# Designing a minibinder against a bacterial DUF7768 domain-containing protein

Target sequence: MEKALAYVCCPSDAGKAKMQKYCRKIYELGYVPICPQFGFSPFLNEGEAEDMQAFQRMSHMVLRRCRMVVVCGKEMTGTMNTEISMADRLHIICTTLDGLIRIKEAQ

Starting binder: DLSDYSPEELILQTMFYIKYGKRIGNREYLNRARRYLKRAPPEVRAVVREYAREVMGDDDDDFFFDFDLDD

Predicted starting complex, target first:
């Protein structure tokens, strides 16, 4: 059974604990959470401009492969708005985590 | 294209446009949500209409205008 990929869209400063909670919940709802912070940040240096640009490019590469973007948390950042706009242009579904929980757990 | 999405995905996408559009004040997303709901199957429209009332504050006549006329 192939589960859909869900891109985790959240503030970069949300923290590891919050990102783990978002990913865990998305997984429990039946999706494969794709979180660039967990996949890319461990080998990139945020102090280097070239690494930050690479992080953005790699994040966009995986976003293009996801079935949906899940917006997590209450905060909206410029990076998050860019990811939402990209998903919209590519006809990739955007949802909020609270909306996803509402629909999936009401069943 | 809407034909590529399941009813659940249409619900999620439309709910997002309502919440995100209200949060950032983007009328284009709210208008898109209204267009999606007008074309949506009745069961999708019912679920999203209830959510929209919660987000938009019950008495937003401008947002709900087309829904009332279709009934």
């Amino acid at each position: 059974m192939e589960k859909a990929l869900a891109y985790v869209c959240c503030p970069s400063d949300a923290g590891k604990a919050k990102m783990q909670k978002y990913c865990r919940k998305i997984y429990e709802l039946g999706y494969v959470p794709i979180c660039p912070q967990f996949g890319f940040s461990p080998f990139l240096n945020e102090g280097e401009a070239e690494d930050m640009q690479a992080f953005q490019r790699m994040s966009h590469m995986v976003l293009r492969r996801c079935r949906m973007v899940v917006v997590c948390g209450k905060e909206m950042t410029g990076t998050m708005n860019t990811e939402i706009s990209m998903a919209d242009r590519l006809h990739i579904i955007c949802t909020t985590l609270d909306g996803l929980i509402r629909i999936k757990e009401a069943q | 294209d809407l034909s590529d999405y399941s009813p659940e995905e249409l619900i999620l996408q439309t709910m997002f446009y309502i919440k995100y559009g209200k949060r950032i004040g983007n009328r284009e997303y709210l208008n898109r949500a209204r267009r999606y709901l007008k074309r949506a199957p009745p069961e999708v429209r019912a679920v999203v209409r209830e959510y929209a009332r919660e987000v938009m504050g019950d008495d937003d006549d401008d947002f709900f205008f087309d829904f009332d006329l279709d009934d």

All structures and effects on binding described here are computed predictions, best read as plausible estimates, and none has been measured.

## Design 1: Q13K

Replacing Gln13 in the binder's first helix with lysine lowers predicted affinity. Glutamine packs against the target's Ile93 and hydrogen-bonds to the backbone of Cys94, whereas lysine only grazes them. A neutral amide probably suits this exposed strand backbone better than a flexible, charged chain. The starting binder remains the parent.

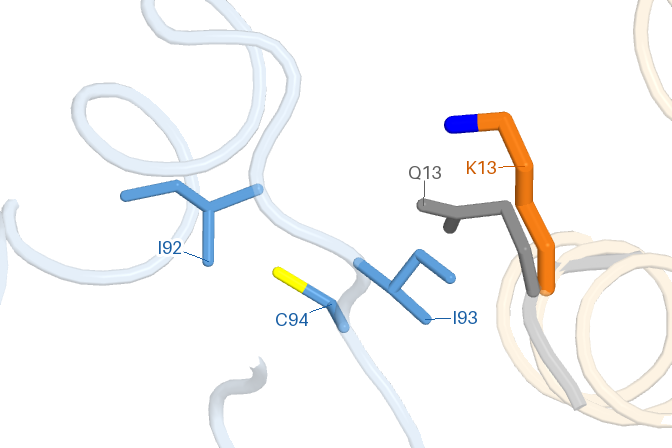
Q13K beside the target's Ile93 and Cys94, with the old side chain in gray, the new one in orange and target residues in blue. The close-ups each come from a single predicted structure, whose polar contacts are dashed; the description keeps to bonds found in a majority of the models.

## Design 2: E9H

E9H, one helical turn earlier, is expected to hurt badly. Histidine keeps the glutamate's packing on the target's Ile93 but gives up its salt bridge to Arg67. The lost charge need not be the cause, since a rigid ring may simply fit poorly here.

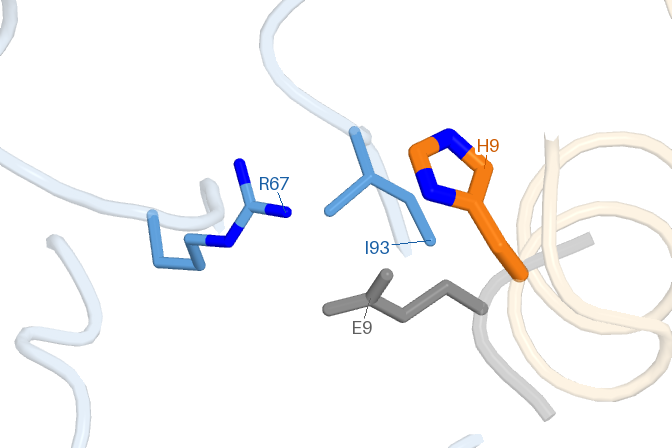
E9H near the target's Arg67 and Ile93.

## Design 3: E9Y and Q13I

Together, E9Y and Q13I make a much poorer predicted binder. Both new side chains lie against the target's Ile93, but the salt bridge to Arg67 and the hydrogen bond to Cys94 are gone. Either replacement could be responsible, and hydrophobic contact alone does not seem to satisfy this patch.

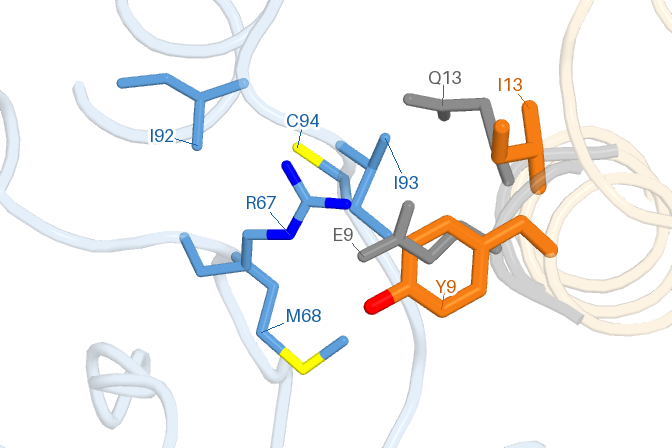
E9Y and Q13I with the target's Arg67, Ile93 and Cys94.

## Design 4: F16Q

Predicted affinity falls sharply with F16Q. The parent's Phe16, midway along the first helix, rests on the target's Val71, Ile84, Cys94, Thr95 and Thr96. With glutamine, the binder can no longer be placed reliably. A polar amide is presumably costly to bury against this largely nonpolar surface.

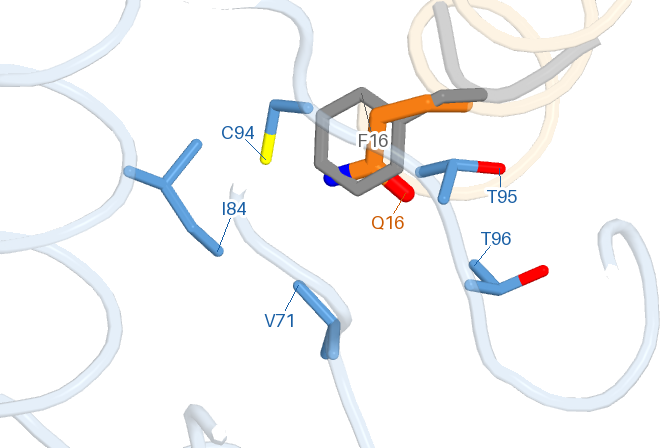
F16Q among the target's Val71, Ile84, Cys94, Thr95 and Thr96.

## Design 5: R32I and Y51R

Combining R32I in the second helix with Y51R in the third is expected to hurt greatly. In the parent, Arg32 forms a salt bridge with the target's Asp88, and Tyr51 packs against the target's Arg102. Isoleucine cannot pair with a charge, and the new arginine might repel Arg102, but the modelled complex is too uncertain to show either effect.

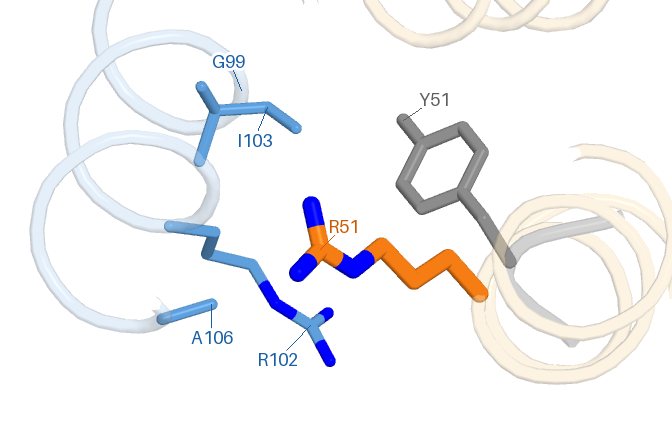
Y51R near the target's Gly99, Arg102 and Ile103.

## Design 6: R32I

R32I alone also decreases predicted affinity, though less severely. The salt bridge to the target's Asp88 disappears, and isoleucine finds no lasting contact in its place. The binder's Tyr17 now packs on Asp88, apparently without compensating. The comparison suggests that Y51R adds damage of its own in design 5.

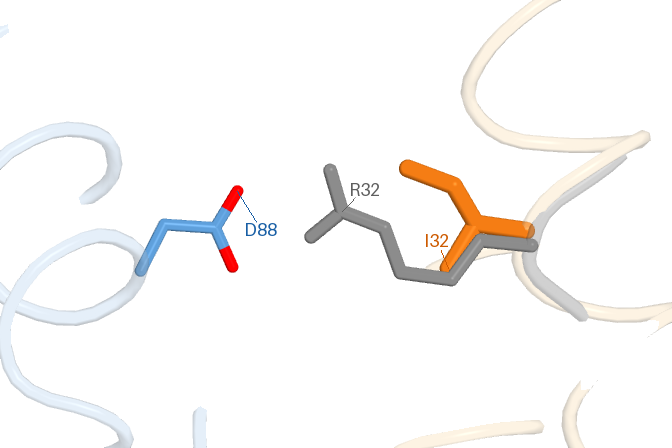
R32I opposite the target's Asp88.

## Design 7: E54N

E54N, in the third helix, gives a poorer predicted binder. Glutamate forms a salt bridge with the target's Arg102, which the shorter, neutral asparagine hardly reaches. Both charge and length probably count here.

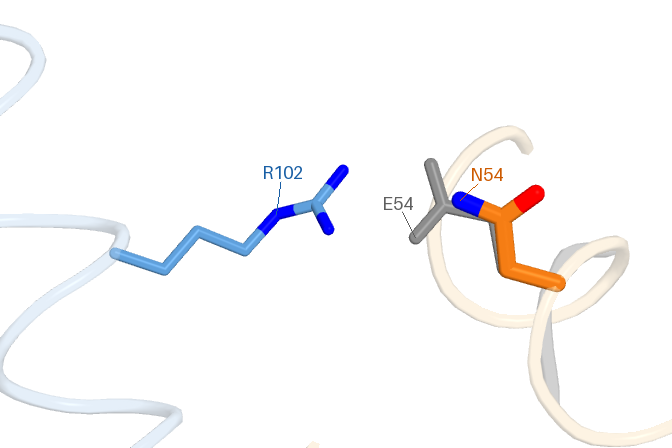
E54N opposite the target's Arg102.

## Design 8: Q13R and K19P

With Q13R and K19P, predicted affinity drops steeply. The parent uses these positions to hydrogen-bond to the target's Cys94 and pair with Asp98, while the new design has no dependable docked arrangement. Proline lacks a backbone NH and could distort the main binding helix, although its effect cannot be separated from the arginine's.

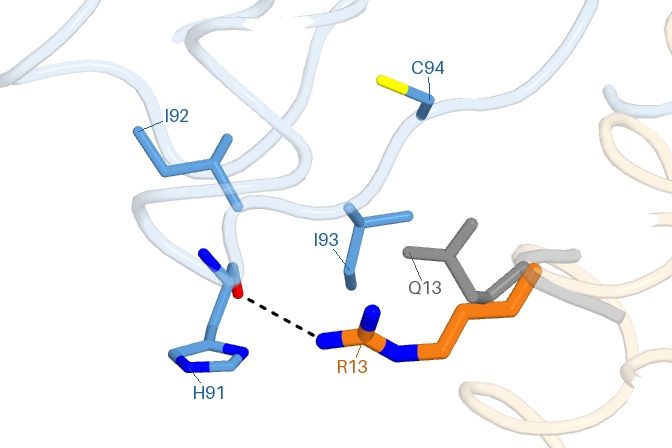
Q13R beside the target's His91, Ile93 and Cys94.

## Design 9: Y20W

Y20W, toward the end of the first helix, increases predicted affinity. Tyrosine packs on the target's Met76 and Ile84 and hydrogen-bonds to Asn81. Tryptophan keeps Met76 and trades the others for Val71, Lys74 and Glu75, so its broader ring probably covers the target's loop more effectively. The binder's Ile24 also comes to rest on Met76, and its Tyr51 gains a hydrogen bond to the target's Asp98. This design becomes the parent.

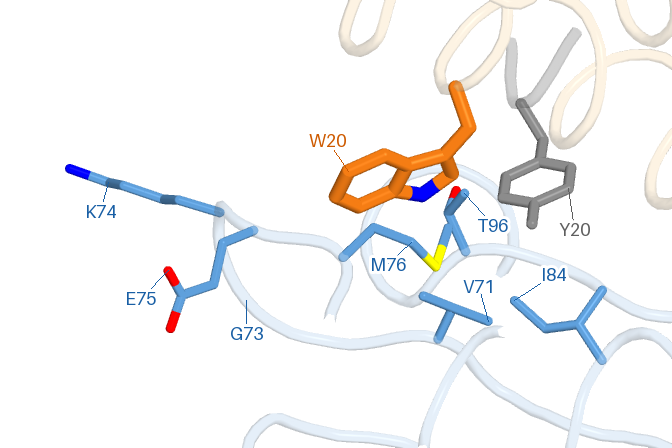
Y20W with the target's Val71, Lys74, Glu75, Met76 and Ile84.

## Design 10: E9Q and F16V

The pair E9Q and F16V leaves predicted affinity about the same. Gln9 stays on the target's Ile93 without the Arg67 salt bridge, and Val16 retains the phenylalanine's partners except Ile84. The binder's Tyr17 picks up Ile84, while its Tyr29 and Leu12 backbone hydrogen-bond to the target's Asn81 and Thr95, respectively. A smaller hydrophobic residue thus seems tolerable at position 16, at least in this combination. The parent is unchanged.

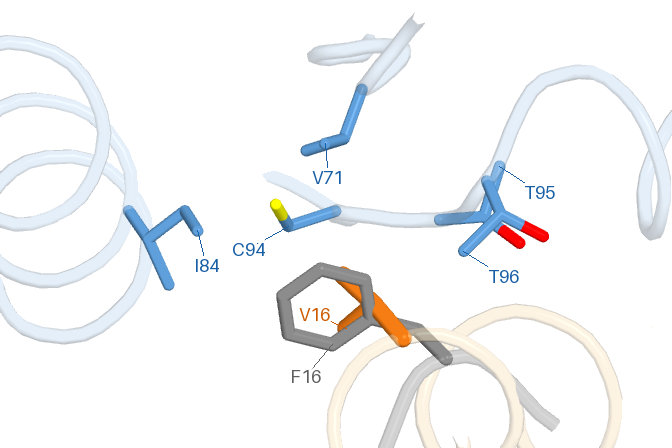
F16V among the target's Val71, Ile84, Cys94, Thr95 and Thr96.

## Design 11: I24W

I24W is expected to make little difference. Like isoleucine, tryptophan packs on the target's Met76 at the end of the binder's first helix. The binder's Tyr51 gains contact with the target's Gly99, while Trp20 loses Lys74. The extra bulk finds no new partner and is not kept.

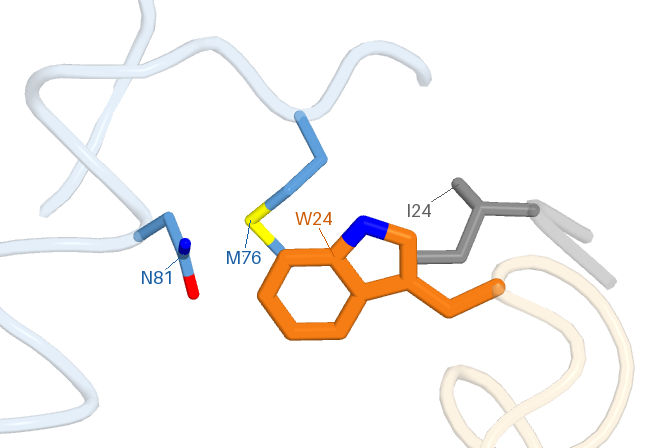
I24W near the target's Met76 and Asn81.

## Design 12: R23M and Y29W

Predicted affinity decreases with R23M and Y29W. The binder's Arg23 hydrogen-bonds to the backbone of the target's Gly73, whereas methionine packs on Met76. In the second helix, Trp29 settles on the target's Ile84, which tyrosine only brushes. Meanwhile Trp20 shifts from Lys74 and Glu75 toward Ile84, and Tyr51 loses its bond to Asp98. The new packing may come at the expense of the hold on the loop, though neither replacement can be singled out.

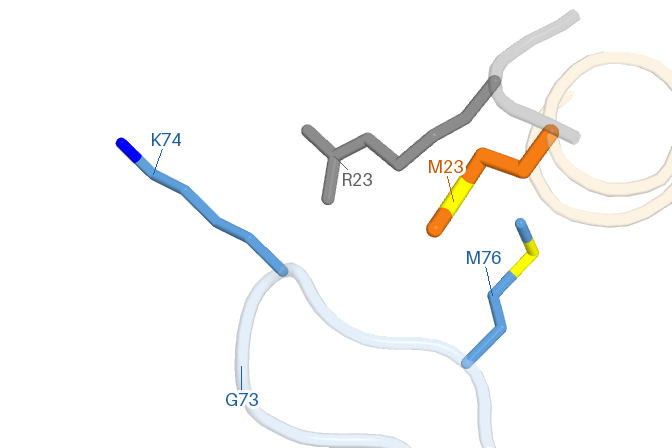
R23M beside the target's Gly73, Lys74 and Met76.

## Design 13: D4A and E8D

D4A with E8D is about as good a predicted binder as the parent, which stays. Position 4, in the binder's opening loop, makes no sustained contact either way. Asp8 preserves the glutamate's packing on the target's Ile103 and hydrogen bond to Gln107, but loses the salt bridge to Lys104. That peripheral charge pair appears dispensable.

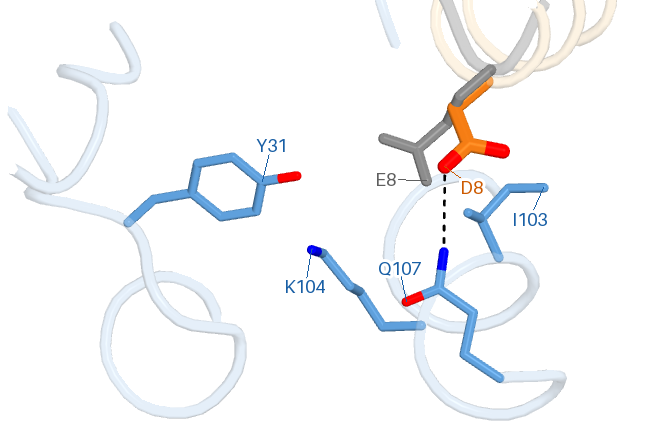
E8D near the target's Ile103, Lys104 and Gln107.

## Design 14: L12V and K19R

Predicted affinity holds roughly steady with L12V and K19R. Valine keeps the leucine's contacts with the target's Thr95, Leu100 and Ile103 and adds Gly99. Arginine maintains the lysine's salt bridge to Asp98 but leaves Thr96. Each replacement conserves its position's chemistry, which probably explains the tolerance. Neither is carried forward.

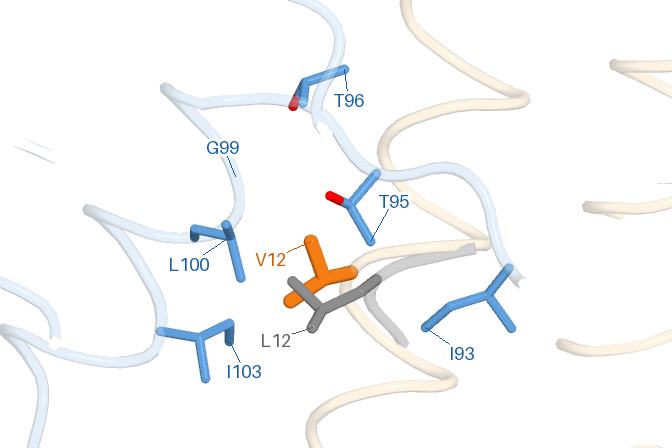
L12V against the target's Thr95, Gly99, Leu100 and Ile103.

## Design 15: E9R

The charge reversal E9R is expected neither to help nor to hurt appreciably. Arginine loses the salt bridge to the target's Arg67, keeps Ile93 and hydrogen-bonds to the backbone of His91. Position 9 therefore seems not to need a negative charge, at least with Trp20 present. Flexible polar chains fare better here than rings, though they are tried on different parents. Glu9 stays.

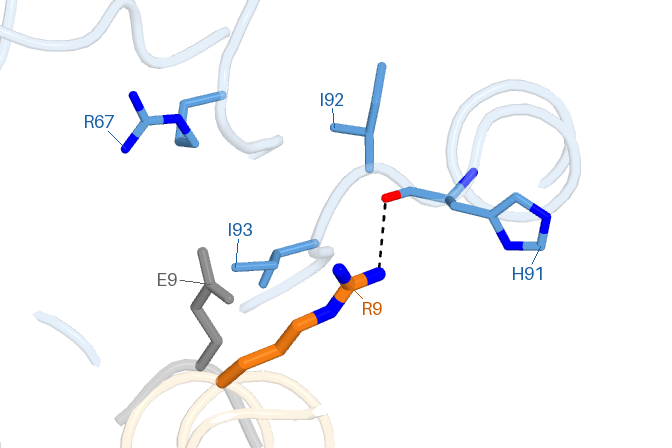
E9R with the target's Arg67, His91 and Ile93.

## Design 16: K19F and L30I

K19F and L30I together cause a large decrease in predicted affinity. Phenylalanine still touches the target's Thr96 but cannot replace the salt bridge to Asp98, which also loses its hydrogen bond from the binder's Tyr51. Trp20 again slips away from the target's Lys74 and Glu75. Position 30, in the second helix, has no regular target contact, so the abandoned aspartate is the likelier cause, although an effect of L30I on the fold remains possible.

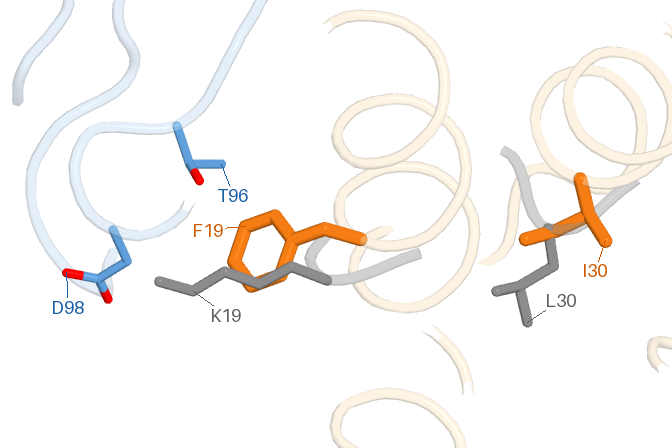
K19F and L30I, with the target's Thr96 and Asp98.

## Design 17: D66L and L69F

D66L in the fourth helix and L69F in the following loop produce a better predicted binder. Neither position makes sustained contact with the target before or after, and the only interface change is the loss of the salt bridge between the binder's Glu9 and the target's Arg67. The contacts do not explain the gain, which might arise from packing within the binder. Both replacements pass into the new parent.

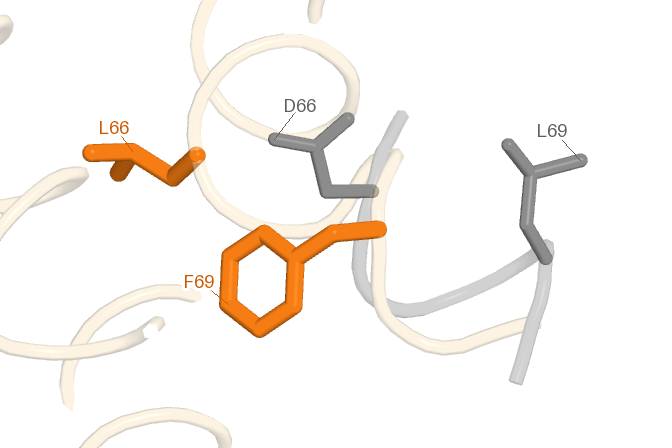
D66L and L69F, with the old binder superposed on the new pose and no target residue close enough to draw.

## Design 18: F16W

F16W is expected to hurt. Tryptophan touches the same target residues as phenylalanine, but the binder's Gln13 loses its hydrogen bond to Cys94 and Lys19 its salt bridge to Asp98. New contacts from the binder's Asp4, Tyr5 and Glu9 to the target's Arg67 do not make up for this. The larger ring probably nudges the helix out of position.

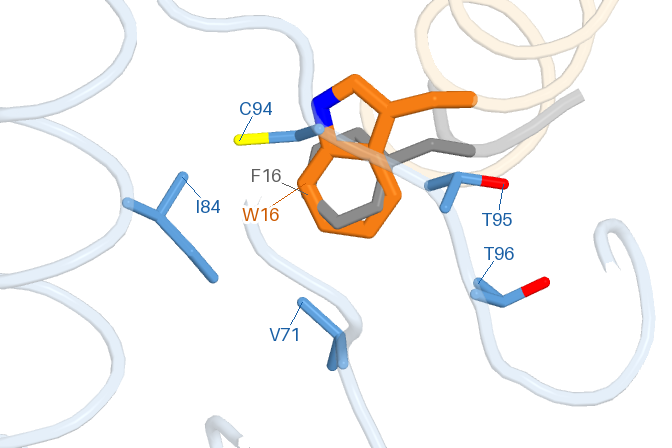
F16W among the target's Val71, Ile84, Cys94, Thr95 and Thr96.

## What the target wants from a binder

The best overall is design 17, which carries Y20W, D66L and L69F. It has a confidently modelled interface and is a far better predicted binder than the start.

Final binder: DLSDYSPEELILQTMFYIKWGKRIGNREYLNRARRYLKRAPPEVRAVVREYAREVMGDDDDDFFFLFDFDD

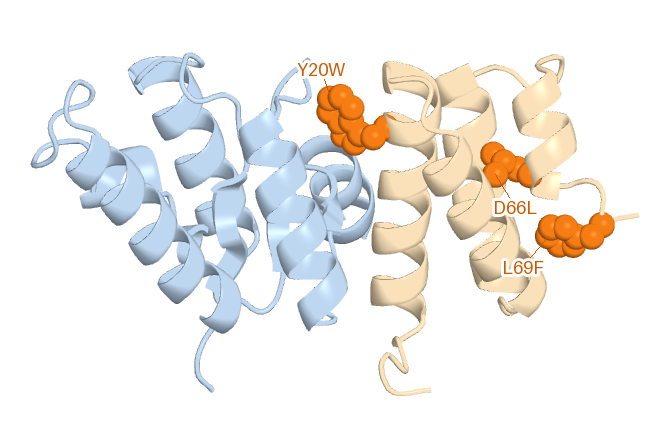
The final complex, with the target in pale blue, the binder in pale orange and the side chains that differ from the start as orange spheres.

The predictions favor an unbroken first helix with a hydrophobic face. Binder positions 11, 12 and 15 cover the region around the target's Ile103, with leucine or valine acceptable at 12. Position 16 needs a nonpolar side chain, apparently no larger than phenylalanine, against Val71 and Cys94 to Thr96. Position 20 prefers tryptophan to tyrosine against the loop from Lys74 to Met76.

Around this core, the predictions favor glutamine at binder position 13 for the target's Cys94 backbone, lysine or arginine at 19 for Asp98, arginine at 32 for Asp88, and Tyr51 and Glu54 for Arg102. The salt bridges from positions 8 and 9 appear optional. Leu66 and Phe69 help as a pair from outside the interface.

The changes to avoid, according to these models, are a polar or oversized residue at 16, proline within the main helix, probably a ring at 9, and any replacement that leaves the target's Asp88, Asp98 or Arg102 without an oppositely charged partner.